Point mutations in a minibinder directed at an Acidobacteriota isomerase

The surface covered by the binder was a largely helical patch in which alanine, proline, serine and leucine residues lay alongside glutamates and arginine. It belonged to the 1-(5-phosphoribosyl)-5-[(5-phosphoribosylamino)methylideneamino] imidazole-4-carboxamide isomerase of Acidobacteriota. All structures and binding effects described here were computed, and only experiments could confirm them.

Target sequence: MQLIPSLDLRGGRVVRLRHGDPDRMTTYDLEPEAWLEGLVRAGAQRIHLVDLDGAFGEPRQPLFRRIPRRWPEVRFQLGGGLRTRGAVEDALAEGFDAVVGTLAVERPAELAALPPGRVVLALDLKVGRLCVRGWQSLADCADAEVFEALRSLGFDQALVTDVGRDGTLEGPGLEAIRRVAREGFQVQASGGLRDLADLQGLASEPGVTGAIVGRALLEGRLDLSDPGLRPFLGGV

Starting minibinder, 83 residues: SSLERALRSIDRIFDAARSHGLDGLIRAYDEFMRMMADLRREARRRSGGGFTPRDEREFREIEREFFRQFKAFGQQVAREARR

A model of the two together, with the target as the first chain:
């Protein structure tokens, strides 16, 4: 299992949205590329980026074009605003793995022929049901048919968030993670991760291949220099 | 039978779709989802709101056949896109 540092970016700045609300944004006094350099030096092998400008219908910031080129040894995955096949293809061409949510749930056949190793399905669940459009809508399709369509097209990587667990610091939603793992996906667990004990618990879950960590790193609740994190990072 | 008609509809869906690449695959999925919604609505009307065990078996057989062809067609689309 890998620790996957995450960074939300808006207007070229590191931010955090409270409950996904753009009107409740915390901006961190951090330079994005300097922060990323520190993560890479600490041994991060995969980093999750959220393009909040793209998610809210604005152009992606130019710094995104520099990131995969500057650290070609790191796998960067990009979410936010990838709502059409063309947008997904653009992200892939820029050197990112594509994190695809609403498009995958609502129109899974749109993803056909994309390389499966470069697509991560963002599957947000509420009370065991798929959610779309920023966690405010329930999907109209039967969950089993969506999962089967995605598997039939060869996709097996999922980023899982349990929308019904409320907070970013309440621990991972194990029920949602287990549900998606039972459907045959390799799971990146997202949301509410607090500390090393949460990471160790996730590492013992069948089908969990990664843990997304954002706020805990930004606020110093986790430090990548901690020797206990070495099993979840790359390097010697 | 209604099962036999649904299975023939799947064959027609893919016959119409196979020469249209990705667009054909997308339409095939959309047509299938509409067909399943209609079949479920009719089964609920016949049963007064639920599904019989026979309905459930037939839905699974229809779904299994669709996704068998969908997977095969998706693989063809992927091979052709590599050109």
């Amino acid at each position: 299992m890998q620790l996957i540092p995450s960074l939300d970016l808006r207007g070229g700045r590191v931010v955090r949205l409270r409950h996904g609300d753009p009107d409740r944004m915390t901006t961190y006094d951090l330079e994005p590329e300097a922060w990323l350099e520190g993560l890479v030096r600490a041994g991060a092998q995969r980093i999750h980026l959220v393009d909040l400008d793209g998610a809210f219908g604005e152009p992606r910031q130019p710094l995104f074009r520099r990131i995969p080129r500057r650290w070609p040894e790191v796998r960067f995955q990009l979410g936010g605003g990838l709502r059409t096949r063309g947008a997904v293809e653009d992200a892939l061409a820029e050197g990112f793995d594509a994190v695809v949510g609403t498009l995958a749930v609502e129109r899974p056949a749109e993803l056909a022929a994309l390389p499966p190793g470069r697509v991560v399905l963002a599957l947000d669940l509420k009370v065991g049901r798929l959610c779309v459009r920023g966690w405010q809508s329930l999907a109209d399709c039967a969950d089993a048919e969506v999962f089967e369509a995605l598997r039939s097209l060869g996709f097996d990587q999922a980023l899982v968030t349990d929308v019904g667990r409320d907070g970013t610091l309440e621990g991972p939603g194990l029920e949602a993670i287990r549900r998606v793992a039972r459907e045959g996906f390799q799971v990146q667990a997202s949301g509410g991760l607090r500390d090393l004990a949460d990471l160790q618990g996730l590492a013992s879950e069948p089908g969990v291949t990664g843990a997304i960590v954002g706020r805990a790193l930004l606020e110093g609740r986790l430090d990548l220099s901690d020797p206990g994190l070495r099993p979840f990072l790359g390097g010697v | 039978s209604s099962l036999e008609r649904a299975l023939r509809s799947i064959d027609r869906i893919f016959d119409a779709a196979r020469s249209h690449g990705l667009d054909g695959l997308i339409r095939a999925y959309d047509e299938f989802m509409r067909m399943m919604a209609d079949l479920r609505r009719e089964a609920r009307r016949r049963s007064g709101g639920g599904f019989t065990p026979r309905d459930e078996r037939e839905f699974r057989e229809i779904e299994r056949e669709f996704f068998r062809q969908f997977k095969a067609f998706g693989q063809q689309v992927a091979r052709e896109a590599r050109r």

The binder met the target with its second and third helices. Each candidate was made from, and compared with, the best design up to that point, called the working design.

The first candidate, p.Phe70Ile in helix 3, scored far below the starting design. Binder Phe70 had rested against target Ala109, Ala149, Ser152 and Leu153, a mostly nonpolar surface suited to an aromatic ring. With isoleucine, the binder could not be placed reliably, perhaps because the shorter, branched side chain could not span this patch.

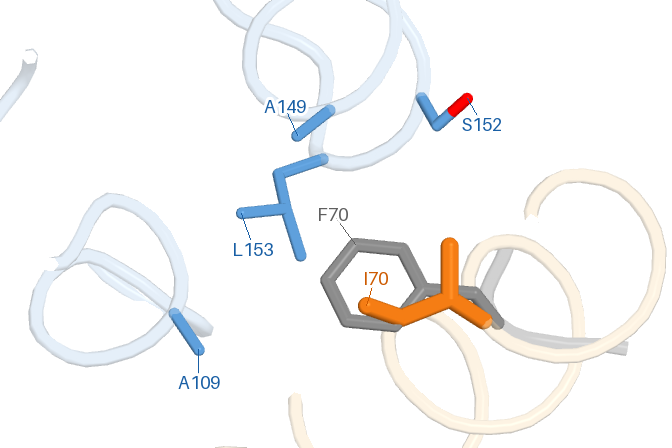
The p.Phe70Ile mutation, with the old side chain in gray, the new one in orange, and target Ala109, Ala149, Ser152 and Leu153 in blue. Each close-up shows one of several predicted models, with close polar atoms joined by dashes; the discussion ignores those that don't recur across predictions.

In helix 2, p.Leu22Gly gave a large predicted loss. The leucine had lain against target Arg85, and the glycine variant had no dependable binding mode. Glycine removes the side chain and tends to destabilize helices, and either effect may have contributed.

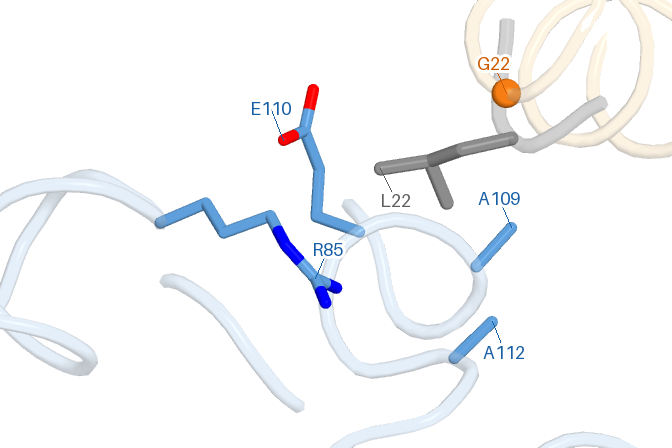
The p.Leu22Gly variant laid onto the earlier pose, with target Arg85, Ala109, Glu110 and Ala112.

Combining p.Ile26Val and p.Ala78Arg left the modelled interface about as good as before. In helix 2, the smaller valine kept isoleucine's contacts with target Ala109 and Glu110. In helix 3, arginine retained alanine's contact with target Ala113 and also reached Pro116. The pair brought no net benefit and was not kept.

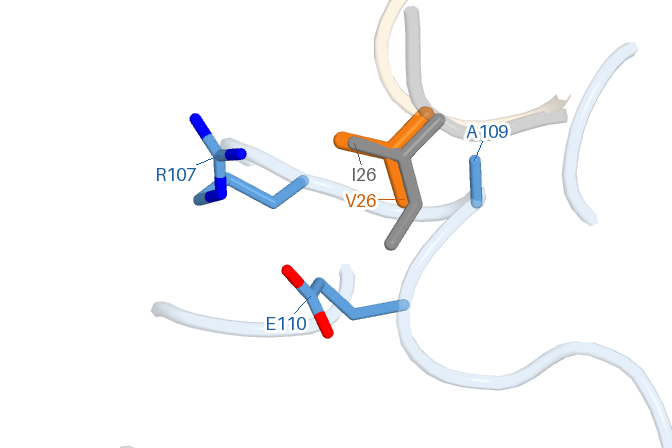
The p.Ile26Val mutation beside target Arg107, Ala109 and Glu110.

With p.Arg34Glu in helix 2 and p.Val77Ile in helix 3, the modelled interface improved. Position 34 had no consistent contact with the target in either form, and position 77 only grazed target Ala113 before and after. The contacts did not explain the gain, and neither mutation could be credited alone. Both entered the working design.

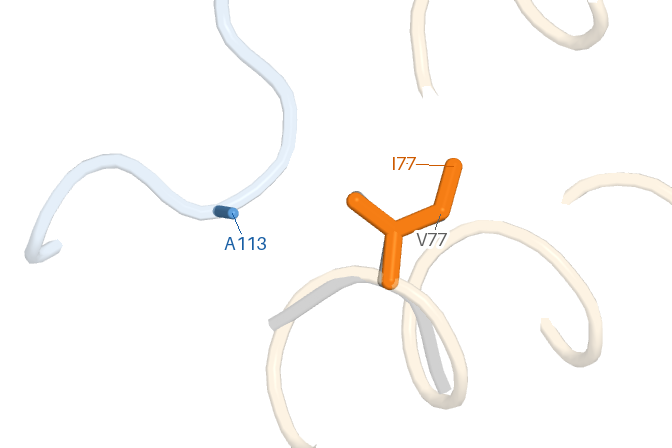
The p.Val77Ile mutation near target Ala113.

The p.Phe67Tyr candidate was predicted to bind much more weakly. Binder Phe67, in helix 3, had packed against target Glu145, Glu148 and Ala149. Tyrosine stayed against Glu148 and Ala149 but hydrogen-bonded to the backbone of Glu145, while binder Glu63 lost its packing against that glutamate. Accommodating the hydroxyl may have cost more in packing and desolvation than the new bond returned.

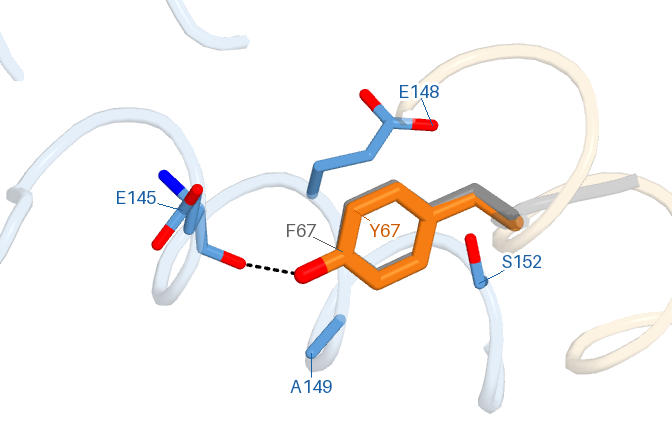
The p.Phe67Tyr mutation with target Glu145, Glu148, Ala149 and Ser152.

A candidate carrying p.Ser9Arg and p.His20Asn scored about level with the working design and was set aside. These positions, in helix 1 and a loop respectively, made no sustained contact with the target before or after mutation, consistent with the neutral result.

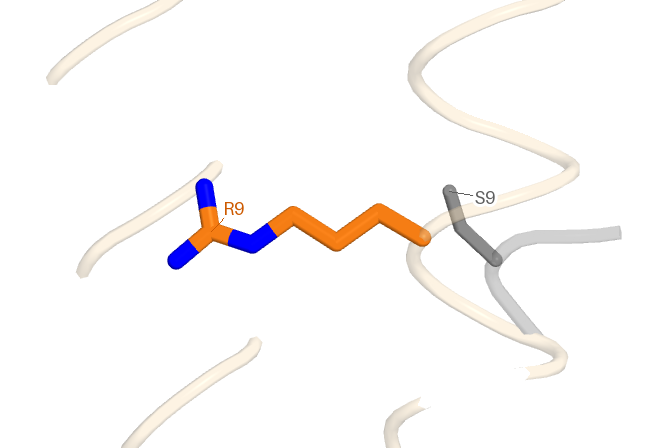
The p.Ser9Arg mutation, with no target residue close enough to be drawn.

The helix 2 mutation p.Leu39Lys made little predicted difference and was not retained. Although it exchanged a nonpolar side chain for a charged one, neither residue engaged the target steadily.

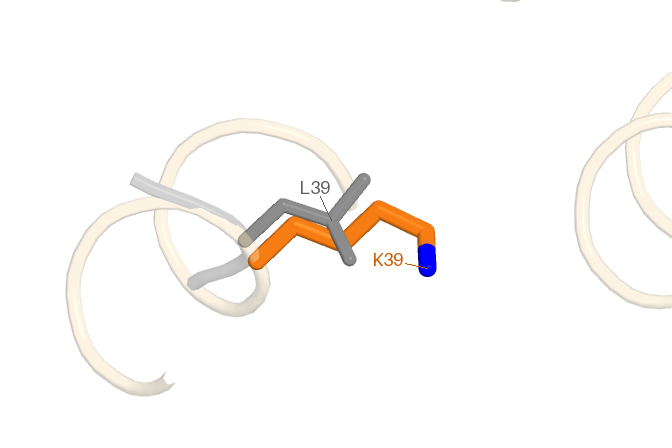
The p.Leu39Lys mutation, with no target residue near enough to appear.

Together, p.Arg54Glu and p.Phe67Glu in helix 3 produced a large predicted loss. Binder Arg54 had had no regular partner on the target, whereas Phe67 had covered target Glu145, Glu148 and Ala149. No trustworthy complex emerged for the variant. Replacing the ring with a carboxylate beside target glutamates plausibly caused repulsion, although the two mutations were not separated.

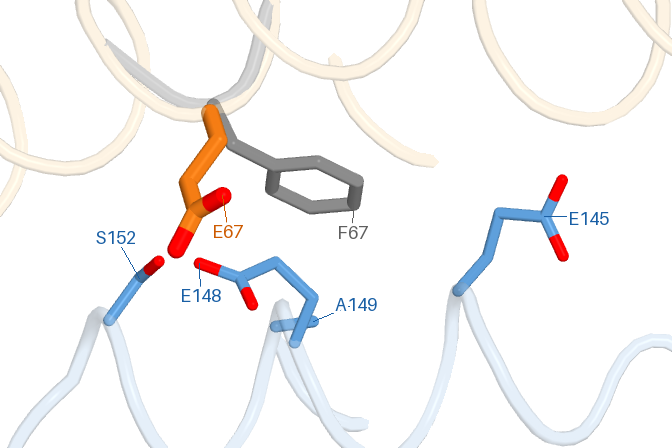
The p.Phe67Glu mutation superimposed on the earlier pose, with target Glu145, Glu148, Ala149 and Ser152.

The p.Phe70Gln candidate scored far below the working design. Its position on the target was uncertain, so no new contacts could be assigned. A flexible, polar amide was probably a poor substitute for the ring against target Ala109, Ala149 and Leu153, whose side chains offer no hydrogen bonds.

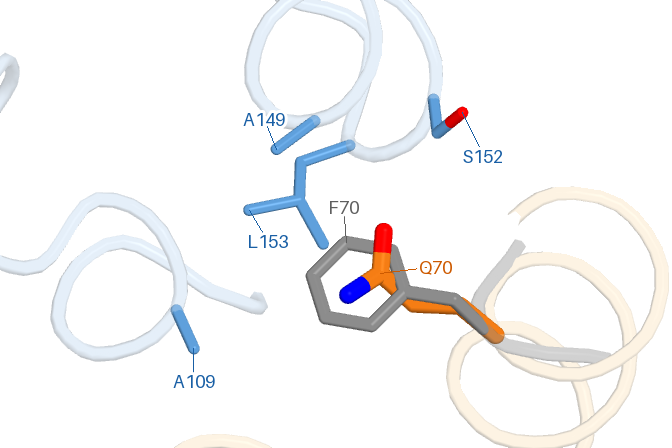
The p.Phe70Gln variant laid onto the earlier pose, with target Ala109, Ala149, Ser152 and Leu153.

When p.Phe70Ile was repeated in the design containing Glu34 and Ile77, the predicted loss was again large. Once more the binder lacked a well-defined placement, suggesting that the improved background could not compensate for the missing ring.

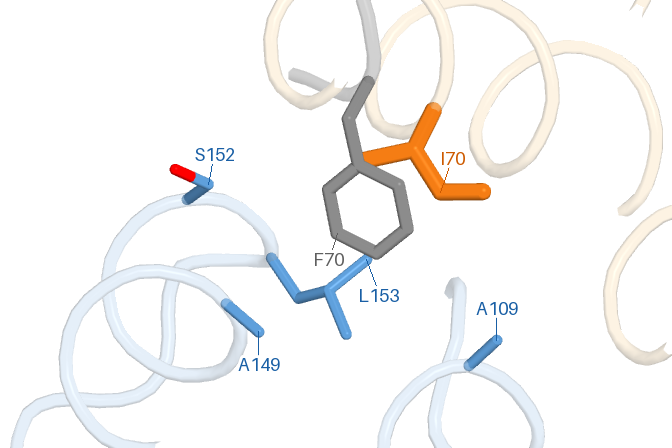
The repeated p.Phe70Ile mutation among target Ala109, Ala149, Ser152 and Leu153.

Pairing p.Leu25Lys with p.Phe70Ile gave a candidate that scored far below the working design. Binder Leu25, in helix 2, had shared target Ala109 with Phe70, and no convincing binding mode remained after both were replaced. Because p.Phe70Ile alone had been so damaging, the effect of the lysine could not be judged.

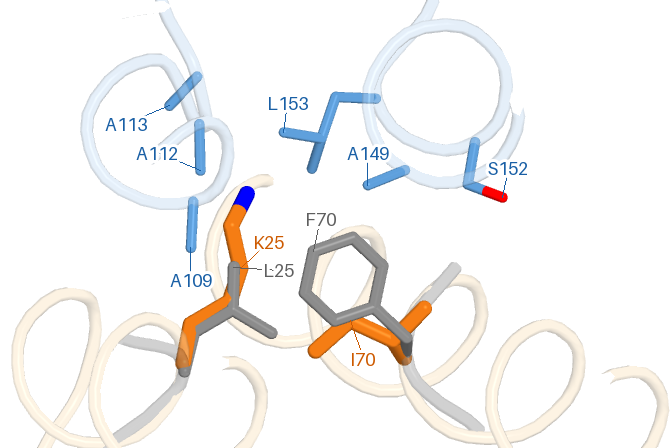
The p.Leu25Lys and p.Phe70Ile mutations overlaid on the earlier pose, with target Ala109, Ala112, Ala113, Ala149, Ser152 and Leu153.

With p.Glu63Ala and p.Phe67Ile, both in helix 3, the modelled interface deteriorated. Alanine removed a negative charge near target Glu145 while still touching it. Isoleucine contacted target Glu148 and Ala149 but, unlike phenylalanine, missed Glu145. Binder Met33 also lost contact with Glu145, and binder Phe70 with target Ser152, although binder Asp30 gained a salt bridge to target Arg107. The lost packing apparently outweighed any electrostatic benefit.

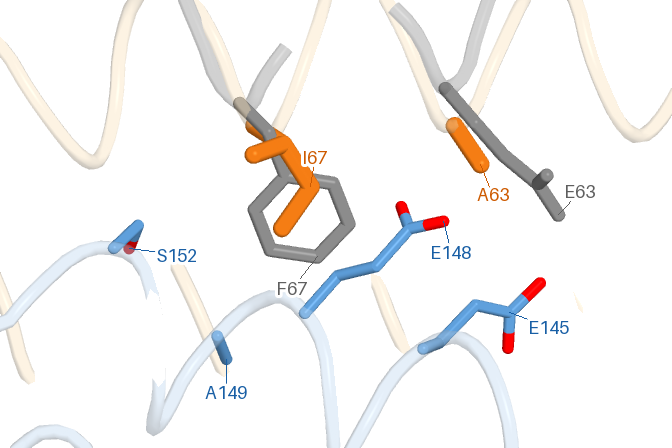
The p.Glu63Ala and p.Phe67Ile mutations with target Glu145, Glu148, Ala149 and Ser152.

Introducing p.Phe70Trp led to much weaker predicted binding. Tryptophan touched target Ala109, Ala149, Ser152 and Leu153 just as phenylalanine had, so the contacts alone did not account for the loss. Taken with the isoleucine and glutamine results, it suggested that the site favored phenylalanine's particular size and shape.

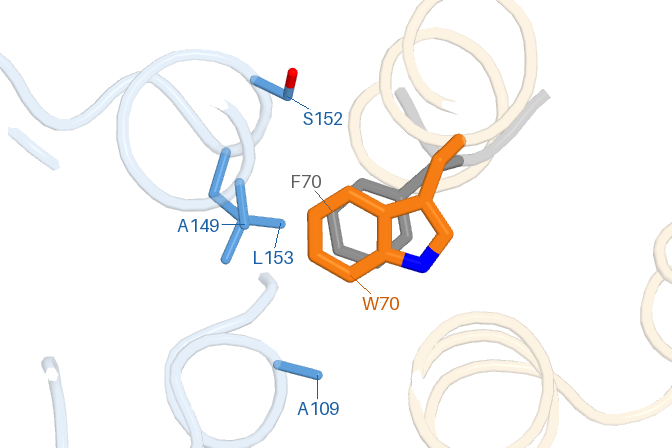
The p.Phe70Trp mutation against target Ala109, Ala149, Ser152 and Leu153.

The p.Glu63Arg candidate was predicted to bind more tightly. Binder Glu63 had packed against target Glu145, bringing like charges close together. Arginine preserved the packing and formed a salt bridge, so the gain probably came from turning repulsion into attraction. This mutation joined the working design.

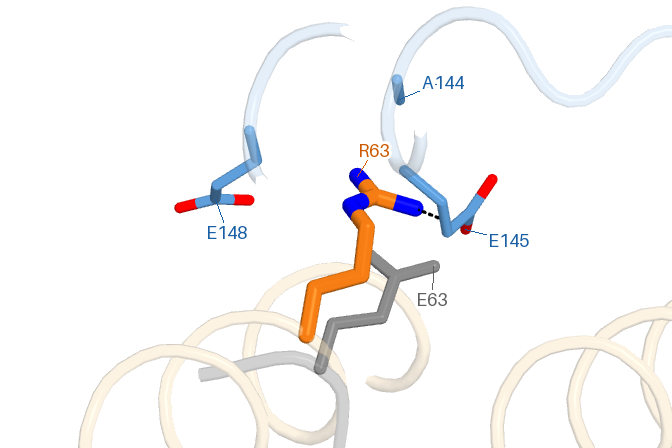
The p.Glu63Arg mutation beside target Ala144, Glu145 and Glu148.

With p.Leu22Phe and p.Phe67Tyr, the modelled interface deteriorated sharply. Binder Phe22 kept leucine's contact with target Arg85 and extended to Glu110 and Ala112, but binder Leu25 lost touch with target Ala109. Binder Tyr67 remained against target Glu148 and Ala149 and exchanged packing against Glu145 for hydrogen bonds to its backbone and side chain. Tyrosine alone had already caused a large loss, so the effect of Phe22 remained unresolved.

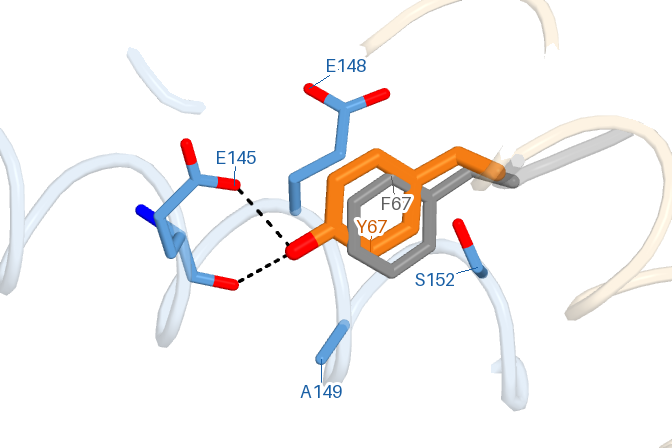
The p.Phe67Tyr mutation facing target Glu145, Glu148, Ala149 and Ser152.

The combination of p.Phe67Lys and p.Ala78Ser brought a large predicted loss. Despite its complementary charge, lysine gave up the ring's contacts with target Glu145, Glu148 and Ala149 and merely brushed Ser152. Serine, like alanine, lay against target Ala113, and binder Arg63 gained packing and a salt bridge with target Glu148. Removal of the ring was the likelier cause, although neither mutation was tested alone.

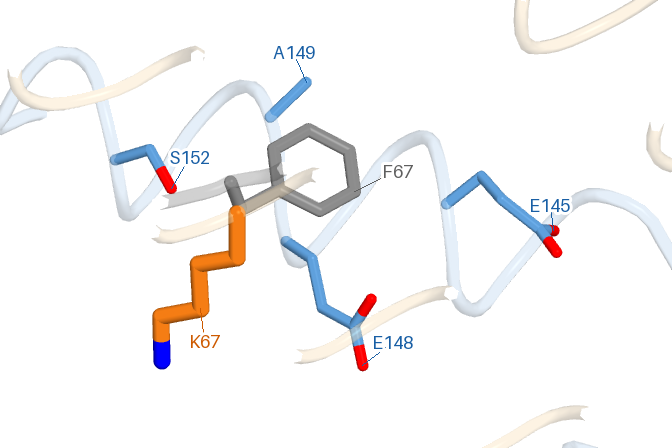
The p.Phe67Lys mutation with target Glu145, Glu148, Ala149 and Ser152.

The best design overall carried p.Arg34Glu, p.Glu63Arg and p.Val77Ile. It scored far above the starting design, and its interface was modelled with confidence.

Final sequence: SSLERALRSIDRIFDAARSHGLDGLIRAYDEFMEMMADLRREARRRSGGGFTPRDEREFREIRREFFRQFKAFGQQIAREARR

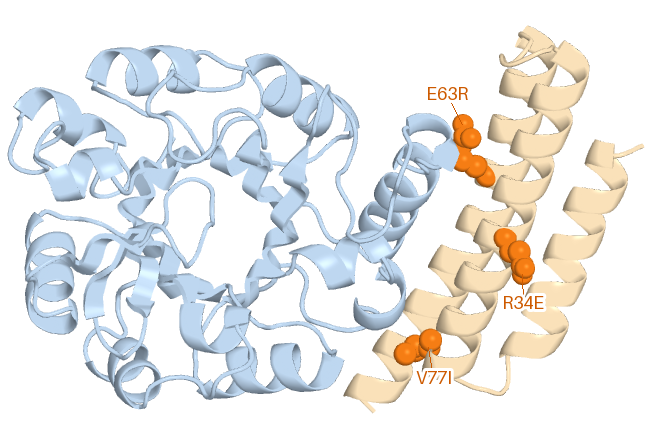
The whole final complex, with the target in pale blue, the binder in pale orange and the side chains that differ from the start as orange spheres.

Taken together, the predictions favored an interface built on phenylalanines at binder positions 67 and 70, the former against target Glu145, Glu148 and Ala149 and the latter against Ala109, Ala149, Ser152 and Leu153. Helix 2 supplied hydrophobic support, with binder Leu22 on target Arg85 and binder Leu25, Ile26 and Tyr29 around target Ala109. Target Glu145 was best met by both packing, including binder Phe32 and Met33, and positive charge from binder Arg40 and Arg63. Binder Glu34 and Ile77 were favored as a pair, for unclear reasons.

The predictions argued against glycine at binder position 22, a negative charge at 63, and smaller, polar or bulkier replacements at 70. Every candidate that replaced Phe67 also scored below its working design, even when hydrogen bonds or salt bridges appeared. Charge matching on this surface gave a predicted gain only when both phenylalanines stayed in place.